Designing a minibinder for a Thermoprotei phosphoesterase

The target is a phosphoesterase from Thermoprotei, possibly a single domain: MSKMIIGIMSDSHDNLDAIERALAVFRDSNTDMVIHLGDIISPFALAKILEFPAKIFIVLGNNDGDIYQLRELAHKAGAYIRPHMYITTISNKKFLLMHGMGNIEQTLQIVESIANSNRFDVILYGHTHRVDTRVIGRTLIINPGEVCGYLSNRKTVVTLDTETMSYRVIDL

The starting binder has 76 residues: QFIFFDDDDDDDDREEQADELLEIFEDALDDNPDDEEIKRNLLDIMAAMIYYFFPDDDEKYQKFMRKLMRLLARHQ

This is the structural model for those sequences.
């Protein structure tokens, strides 16, 4: 079974300094793949993220308005960009990647309902700007919080080791 | 259209994604049979996903919208 360190970030908005700190953390953590769970917003912010020399996977958030430009930049860099929810397999673990929709309560209800289905090993979600690390049944739930720090006064990312399923919440 | 899933995406993968998402949403509806707020949230999300998966393929869009409508009719 292949070991992979996944760098998980979300809701970076236009905070380029926080994005740079996130990428430095991922570099120091020997990150093999970066997953961005949405609300990148601008091509400038995405271009900064795409400087990271690893596989980059993006799901779109509610505020990603320049979708044509974001898609074009991602494709030029060999990164993956997908709509608001996507199912994928990483290191033989089944992942649901999503941003969220509606308010915080609505997002939590949907995440918890899907986790109770026991179809996934990991659910990664964003949107709420709040760190969330829980296990429901067999499903590990991770929200990395917000990179931007605008709503929660914390700037965070998460690293996940797919061999051990251990994670670290890292303040930027 | 400003939301693109172009030639880089496998058409079979999008259909597999949509089918699996419908199964997952059906399981969530089964787990929450009397929760109208969850039903509305799931409908909104799934309709949006079908639209974004098949923006230029009306035949597949209609196919998956019909599947969604049948699923909701079973969970009234």
């Amino acid at each position: 079974m292949s070991k992979m360190i996944i760098g998980i970030m979300s809701d970076s908005h236009d905070n380029l300094d926080a994005i740079e700190r996130a990428l430095a953390v991922f570099r120091d953590s020997n990150t093999d793949m970066v997953i961005h769970l949405g609300d990148i917003i601008s091509p400038f912010a995405l271009a900064k993220i795409l400087e990271f020399p690893a596989k980059i996977f993006i799901v779109l958030g509610n505020n990603d308005g320049d979708i044509y430009q974001l898609r074009e930049l991602a494709h030029k860099a060999g990164a993956y960009i997908r709509p608001h929810m996507y199912i994928t397999t990483i290191s033989n673990k089944k992942f649901l990647l999503m941003h969220g929709m509606g308010n915080i309560e609505q997002t939590l209800q949907i995440v918890e309902s899907i986790a109770n289905s026991n179809r996934f090993d990991v659910i990664l979600y964003g949107h709420t700007h709040r760190v969330d690390t829980r296990v429901i049944g067999r499903t590990l739930i991770i929200n990395p919080g917000e990179v931007c720090g605008y709503l929660s006064n914390r700037k965070t990312v998460v690293t996940l080791d797919t061999e051990t399923m251990s994670y670290r919440v890292i303040d930027l | 259209q400003f939301i693109f899933f172009d030639d880089d995406d496998d058409d079979d993968d999008r259909e597999e994604q949509a089918d699996e998402l419908l199964e997952i949403f059906e399981d969530a509806l089964d787990d929450n049979p009397d929760d109208e707020e969850i039903k509305r949230n799931l409908l909104d999300i799934m309709a949006a996903m079908i639209y974004y998966f098949f923006p230029d393929d009306d035949e597949k869009y209609q196919k998956f919208m019909r599947k969604l409508m049948r699923l909701l009719a079973r969970h009234q």

The binder's first two helices face a target site combining strands (including Met85, Tyr86 and Ile87), a helix (Gln106 to Ser117) and loops (including Pro83, Met101 and Arg119). All structures and binding effects here are computed predictions, with no experimental measurements behind them. Each round mutates the best design so far and is compared with it.

1. Do Leu21→Met, Glu23→Trp and Ile24→Leu, in the first helix, make a better binder? No, a worse one, by prediction. The pose shifts, and Met21 trades the target's Ile87 for Tyr86. Trp23 gives up a salt bridge to target Arg119, while Leu24 keeps target Phe120 but loses Ile114 and Arg119. Poorer nonpolar fit may contribute, and the starting design stays.

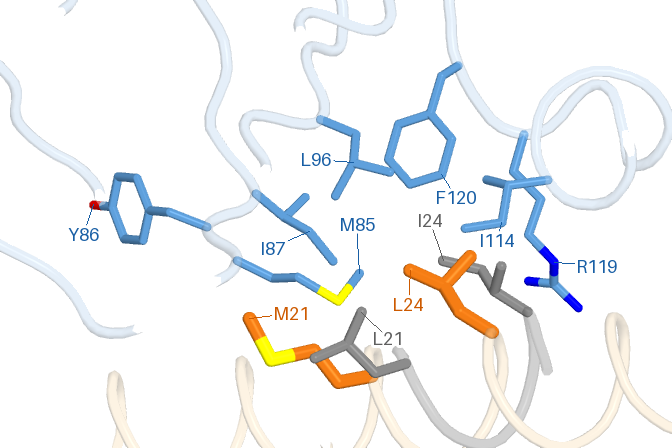
Ile24→Leu and Leu21→Met near target Met85, Ile87 and Phe120, with old side chains gray, new ones orange and target residues blue. Each close-up shows one of several predicted models, with close polar atoms joined by dashes; the text follows the consensus of the predictions, so the two can differ.

2. Is predicted binding weaker or stronger with Gln17→Tyr? Neither. In the first helix, Gln17 lies against target Tyr86 and Ile87 and hydrogen-bonds to the latter's backbone. In a shifted pose, tyrosine touches target Arg82 and Ile87 and bonds to the backbone of Met85 and Tyr86. One polar anchor seems to replace another, and the mutation is not kept.

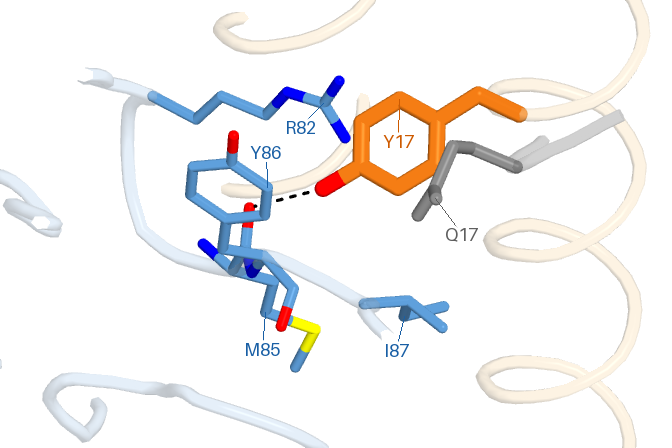
Gln17→Tyr with target Arg82, Met85, Tyr86 and Ile87.

3. How does Tyr52→Phe, in the second helix, affect binding? The prediction is improved binding. The pose adjusts, and the ring keeps target Pro83 while exchanging His84 for Ile67. Removing the hydroxyl plausibly suits these nonpolar neighbours, since burying a polar group without a partner is costly. Phe52 is carried forward.

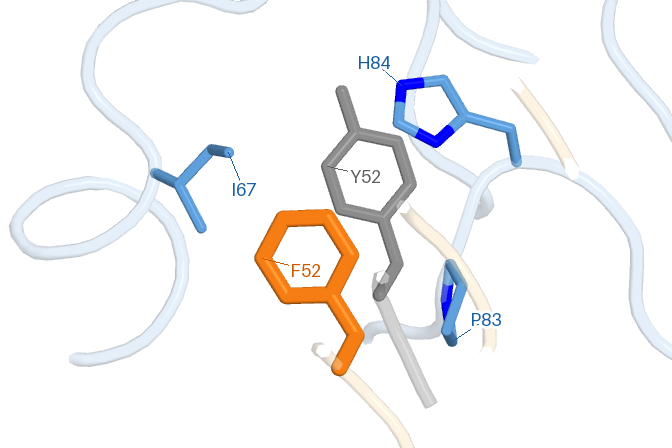
Tyr52→Phe with target Ile67, Pro83 and His84.

4. Would Leu21→Asn and Phe25→Tyr hurt the binder's grip? Yes, predicted binding weakens greatly. Both original first-helix residues rest on target Met85, and Leu21 also meets Ile87. The variant cannot be placed reliably, so its contacts are unknown, but added polarity probably suits this greasy patch poorly. Both are discarded.

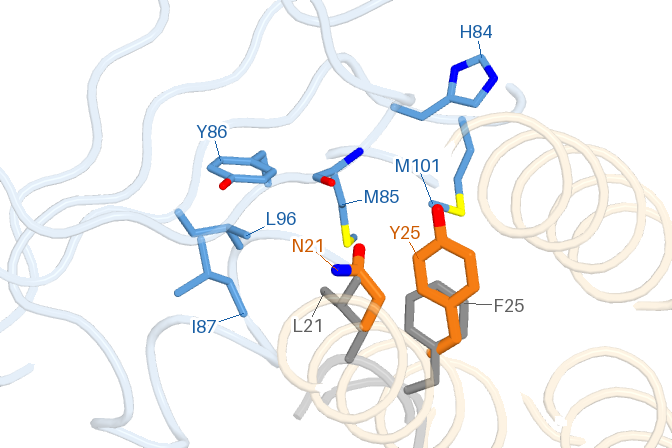
Leu21→Asn and Phe25→Tyr near target Met85, Ile87 and Leu96.

5. Does the variant with Phe2→Tyr, Asp6→Glu and Phe25→Glu hold on more tightly? Seemingly not; its modelled grip loosens sharply. None of the new residues contacts the target steadily, and the first two, in the opening loop, replace residues that hardly did. A charge where Phe25 met target Met85 is the likeliest problem, though it is not tested alone. The variant is dropped.

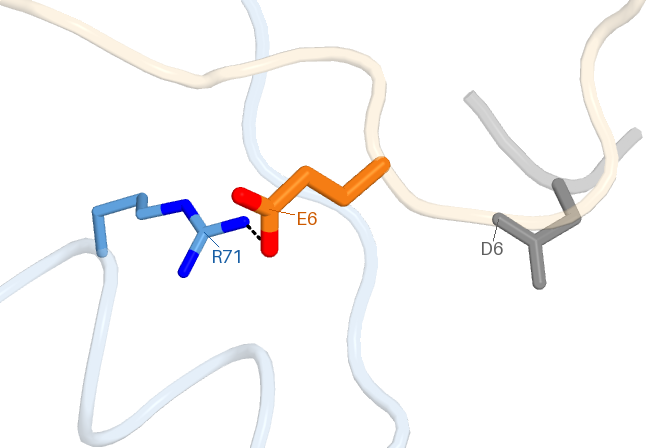
Asp6→Glu with target Arg71, the old binder overlaid on the new pose.

6. Do Glu20→Asp and Phe53→Val, one in each interface helix, help the binder bind? No, it is predicted to bind worse. The shorter Asp20 loses packing against target Ile87 and a salt bridge to Lys94. Val53 no longer reaches target Pro83 and Tyr86. Either shortening could be responsible, and neither is kept.

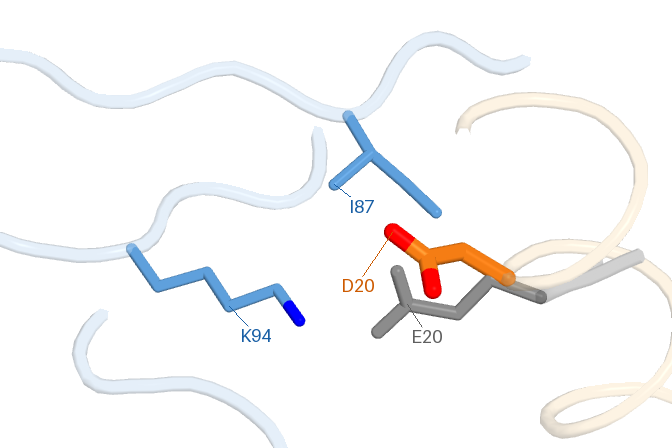
Glu20→Asp with target Ile87 and Lys94.

7. Do Phe2→Glu and Phe25→Ile make a better binder? No, the prediction is about the same. Glu2 gains a backbone hydrogen bond to target Arg71, while Ile25 loses touch with Met85. That lost contact therefore seems insufficient to explain rounds 4 and 5, where polarity may matter more. The best design so far stands.

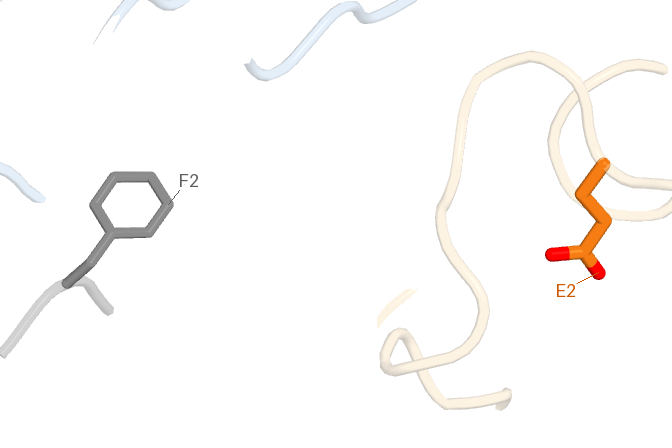
Phe2→Glu, the old binder overlaid on the new pose, with no target residue near enough to draw.

8. Is the binder weaker or stronger with Phe2→Asp and Ile38→Asn? Weaker, as modelled. Position 2 has no stable contact before or after. In the second helix, Ile38 nestles against target Gln106, Gln109 and Ile110, whereas Asn38 offers a hydrogen bond to Ser113. The pose moves, and binder Leu42 also leaves target Ile110. The new bond apparently cannot repay the lost packing, and the pair is set aside.

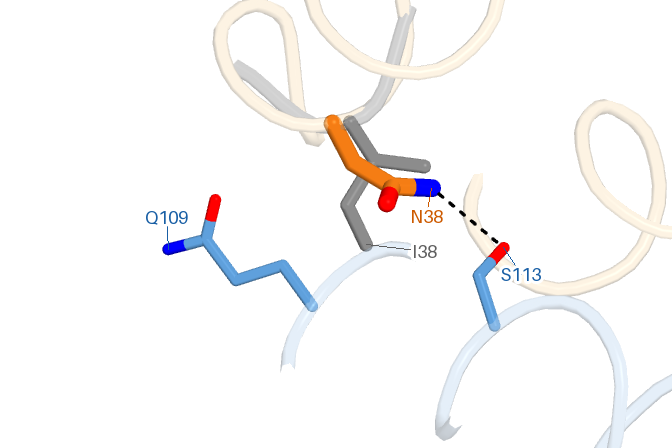
Ile38→Asn with target Gln109 and Ser113, the old binder overlaid on the new pose.

9. What do Phe5→Tyr and Phe53→Leu do to binding? It is predicted to stay essentially unchanged. Either ring at loop position 5 leans on target Arg82. Leu53 loses target Pro83 and Tyr86, as valine did, but gains elsewhere, including binder Phe52 against target His84, may compensate. Neither mutation is adopted.

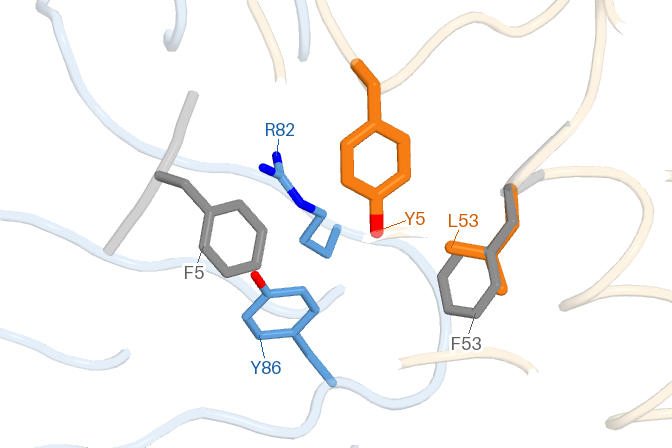
Phe5→Tyr and Phe53→Leu with target Arg82 and Tyr86, the old binder overlaid on the new pose.

10. Would Phe25→Ile and Asp35→Asn hurt the grip? No, they are expected to improve it. Ile25 again leaves target Met85, and position 35, in the loop between the helices, only grazes target Gln109 with or without its charge. Binder Ile45 picks up target His84, but the contacts do not clearly explain the gain. Both mutations are carried forward.

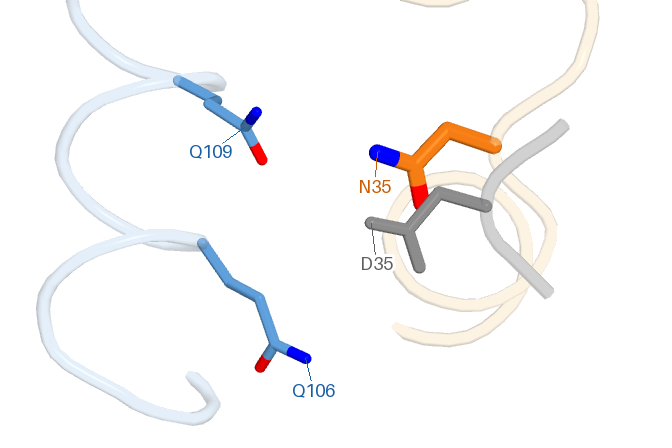
Asp35→Asn with target Gln106 and Gln109.

11. Does the variant with Gln1→Ile, Gln17→Met and Ile38→Leu hold on more tightly? Seemingly not; its predicted grip is far looser. Position 1 loses a faint contact with target Lys55, while Leu38 keeps target Gln109 and Ile110 and adds Ser113. Met17 still lies against target Tyr86 and Ile87 but cannot make glutamine's backbone hydrogen bond. Tyrosine kept bonds of that kind, making this loss a plausible cause. The trio is rejected.

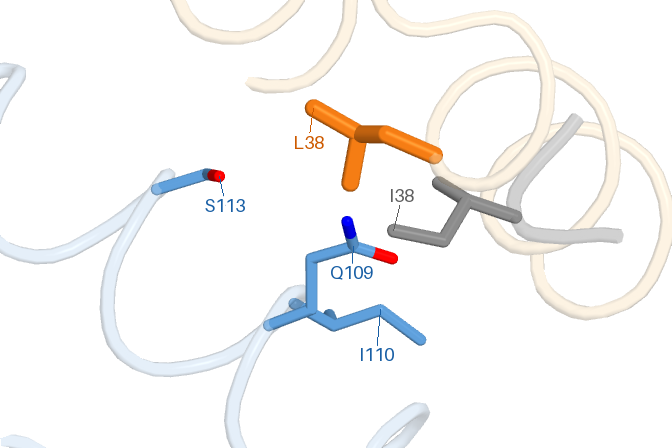
Ile38→Leu with target Gln109, Ile110 and Ser113.

12. Does Ile45→Val, in the second helix, improve binding? No, computed binding stays about the same. Valine retains target Met101 and swaps His84 for Met85, so either branched, nonpolar side chain seems to serve. Ile45 stays.

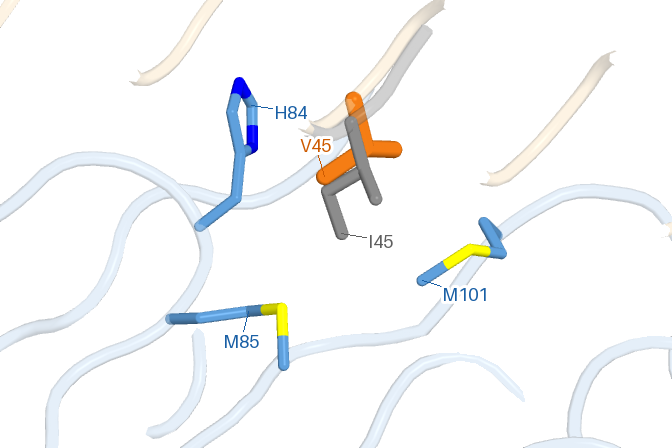
Ile45→Val with target His84, Met85 and Met101.

13. Do Phe2→Glu, Ile38→Leu and Met49→Ile make a better binder? Yes, according to the prediction. Glu2 leaves target Lys55, Leu38 keeps Gln109 and Ile110, and Ile49, in the second helix, holds Pro83 and Met85 while releasing His84. The pose shifts, bringing binder Phe52 onto target Leu60 and binder Glu37 onto target Gln106. Better seating may explain the gain, though no single mutation can claim it. All three are carried forward.

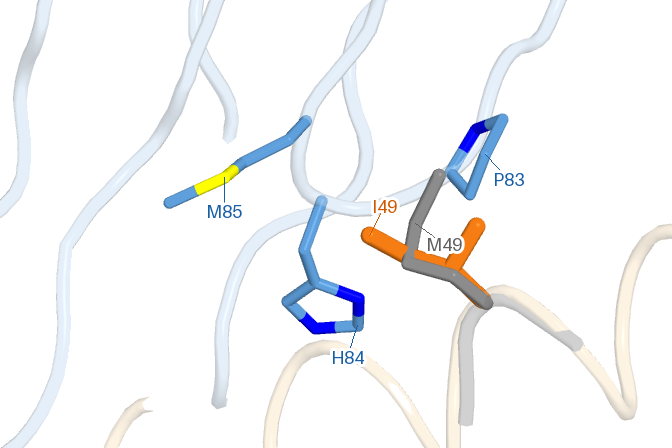
Met49→Ile with target Pro83, His84 and Met85.

14. Is predicted binding weaker or stronger with Asp7→Pro, Asn41→Ala and Pro55→Asp? Neither. Loop position 7 moves from target Tyr80 to Arg82, and loop position 55 stays uninvolved. In the second helix, Ala41 touches target Met101 as asparagine did, suggesting the amide is dispensable. None is kept.

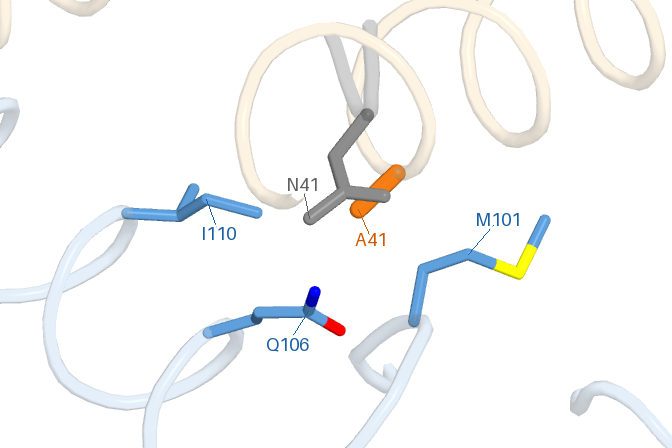
Asn41→Ala with target Met101, Gln106 and Ile110.

15. How do Glu20→Ser and Glu23→Leu affect binding? The prediction shows little change. These first-helix mutations remove salt bridges to target Lys94 and Arg119, and most contact with Ile87 at position 20. The pose shifts, with new contacts to target Gln109, Ser113 and Ser117 perhaps compensating. Neither bridge seems essential, which cautions against blaming them alone for rounds 1 and 6. The glutamates remain.

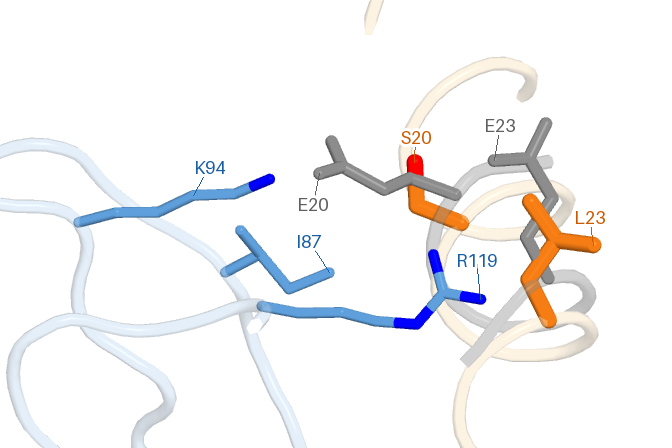
Glu20→Ser and Glu23→Leu with target Ile87, Lys94 and Arg119.

16. Would Phe4→Leu, Asp7→Pro and Asp8→Ile hurt the grip? No, modelled binding holds roughly steady despite a shifted pose. Position 4 remains without a lasting contact, Pro7 lets go of target Tyr80, and Ile8 merely brushes target Arg82. This opening loop seems to contribute little, and the mutations are not retained.

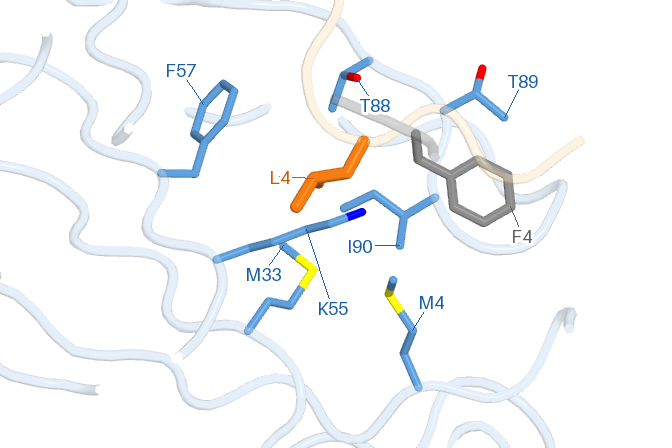
Phe4→Leu near target Met33, Lys55, Phe57 and Ile90.

The best design overall comes from round 13 and carries Phe2→Glu, Phe25→Ile, Asp35→Asn, Ile38→Leu, Met49→Ile and Tyr52→Phe. It is predicted to bind far better than the start, with a confidently modelled interface.

Its sequence is: QEIFFDDDDDDDDREEQADELLEIIEDALDDNPDNEELKRNLLDIMAAIIYFFFPDDDEKYQKFMRKLMRLLARHQ

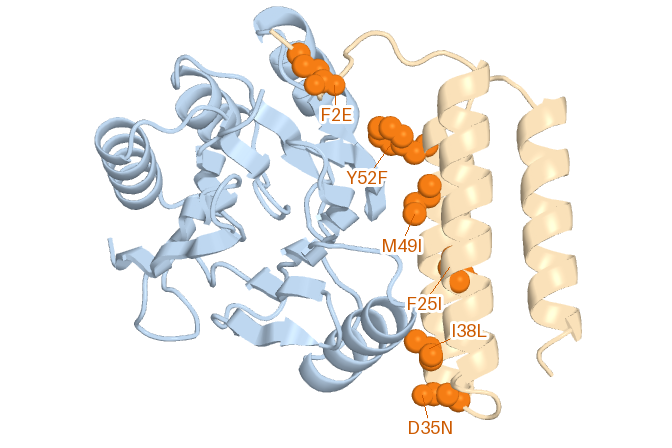
The final complex, with the target pale blue, the binder pale orange and side chains that differ from the start as orange spheres.

The predictions favor a largely nonpolar face across two helices. On the first, binder Leu21 and Ile24 cover target Met85, Ile87, Ile114 and Phe120. On the second, binder Leu38 and Leu42 meet target Ile110, while binder Ile45 and Ile49 span target Met101, Met85 and Pro83. Position 52 does better with phenylalanine than tyrosine beside target Leu60 and Pro83, the only gain traced to a single mutation.

They also favor a side chain at binder position 17 that can hydrogen-bond to the target strand's backbone. The salt bridges from positions 20 and 23 and much of the opening loop look more negotiable. Avoid added polarity at binder positions 21, 25 and 38, and be wary of shortening 20 and 53 together, remembering that these warnings all come from combined mutations.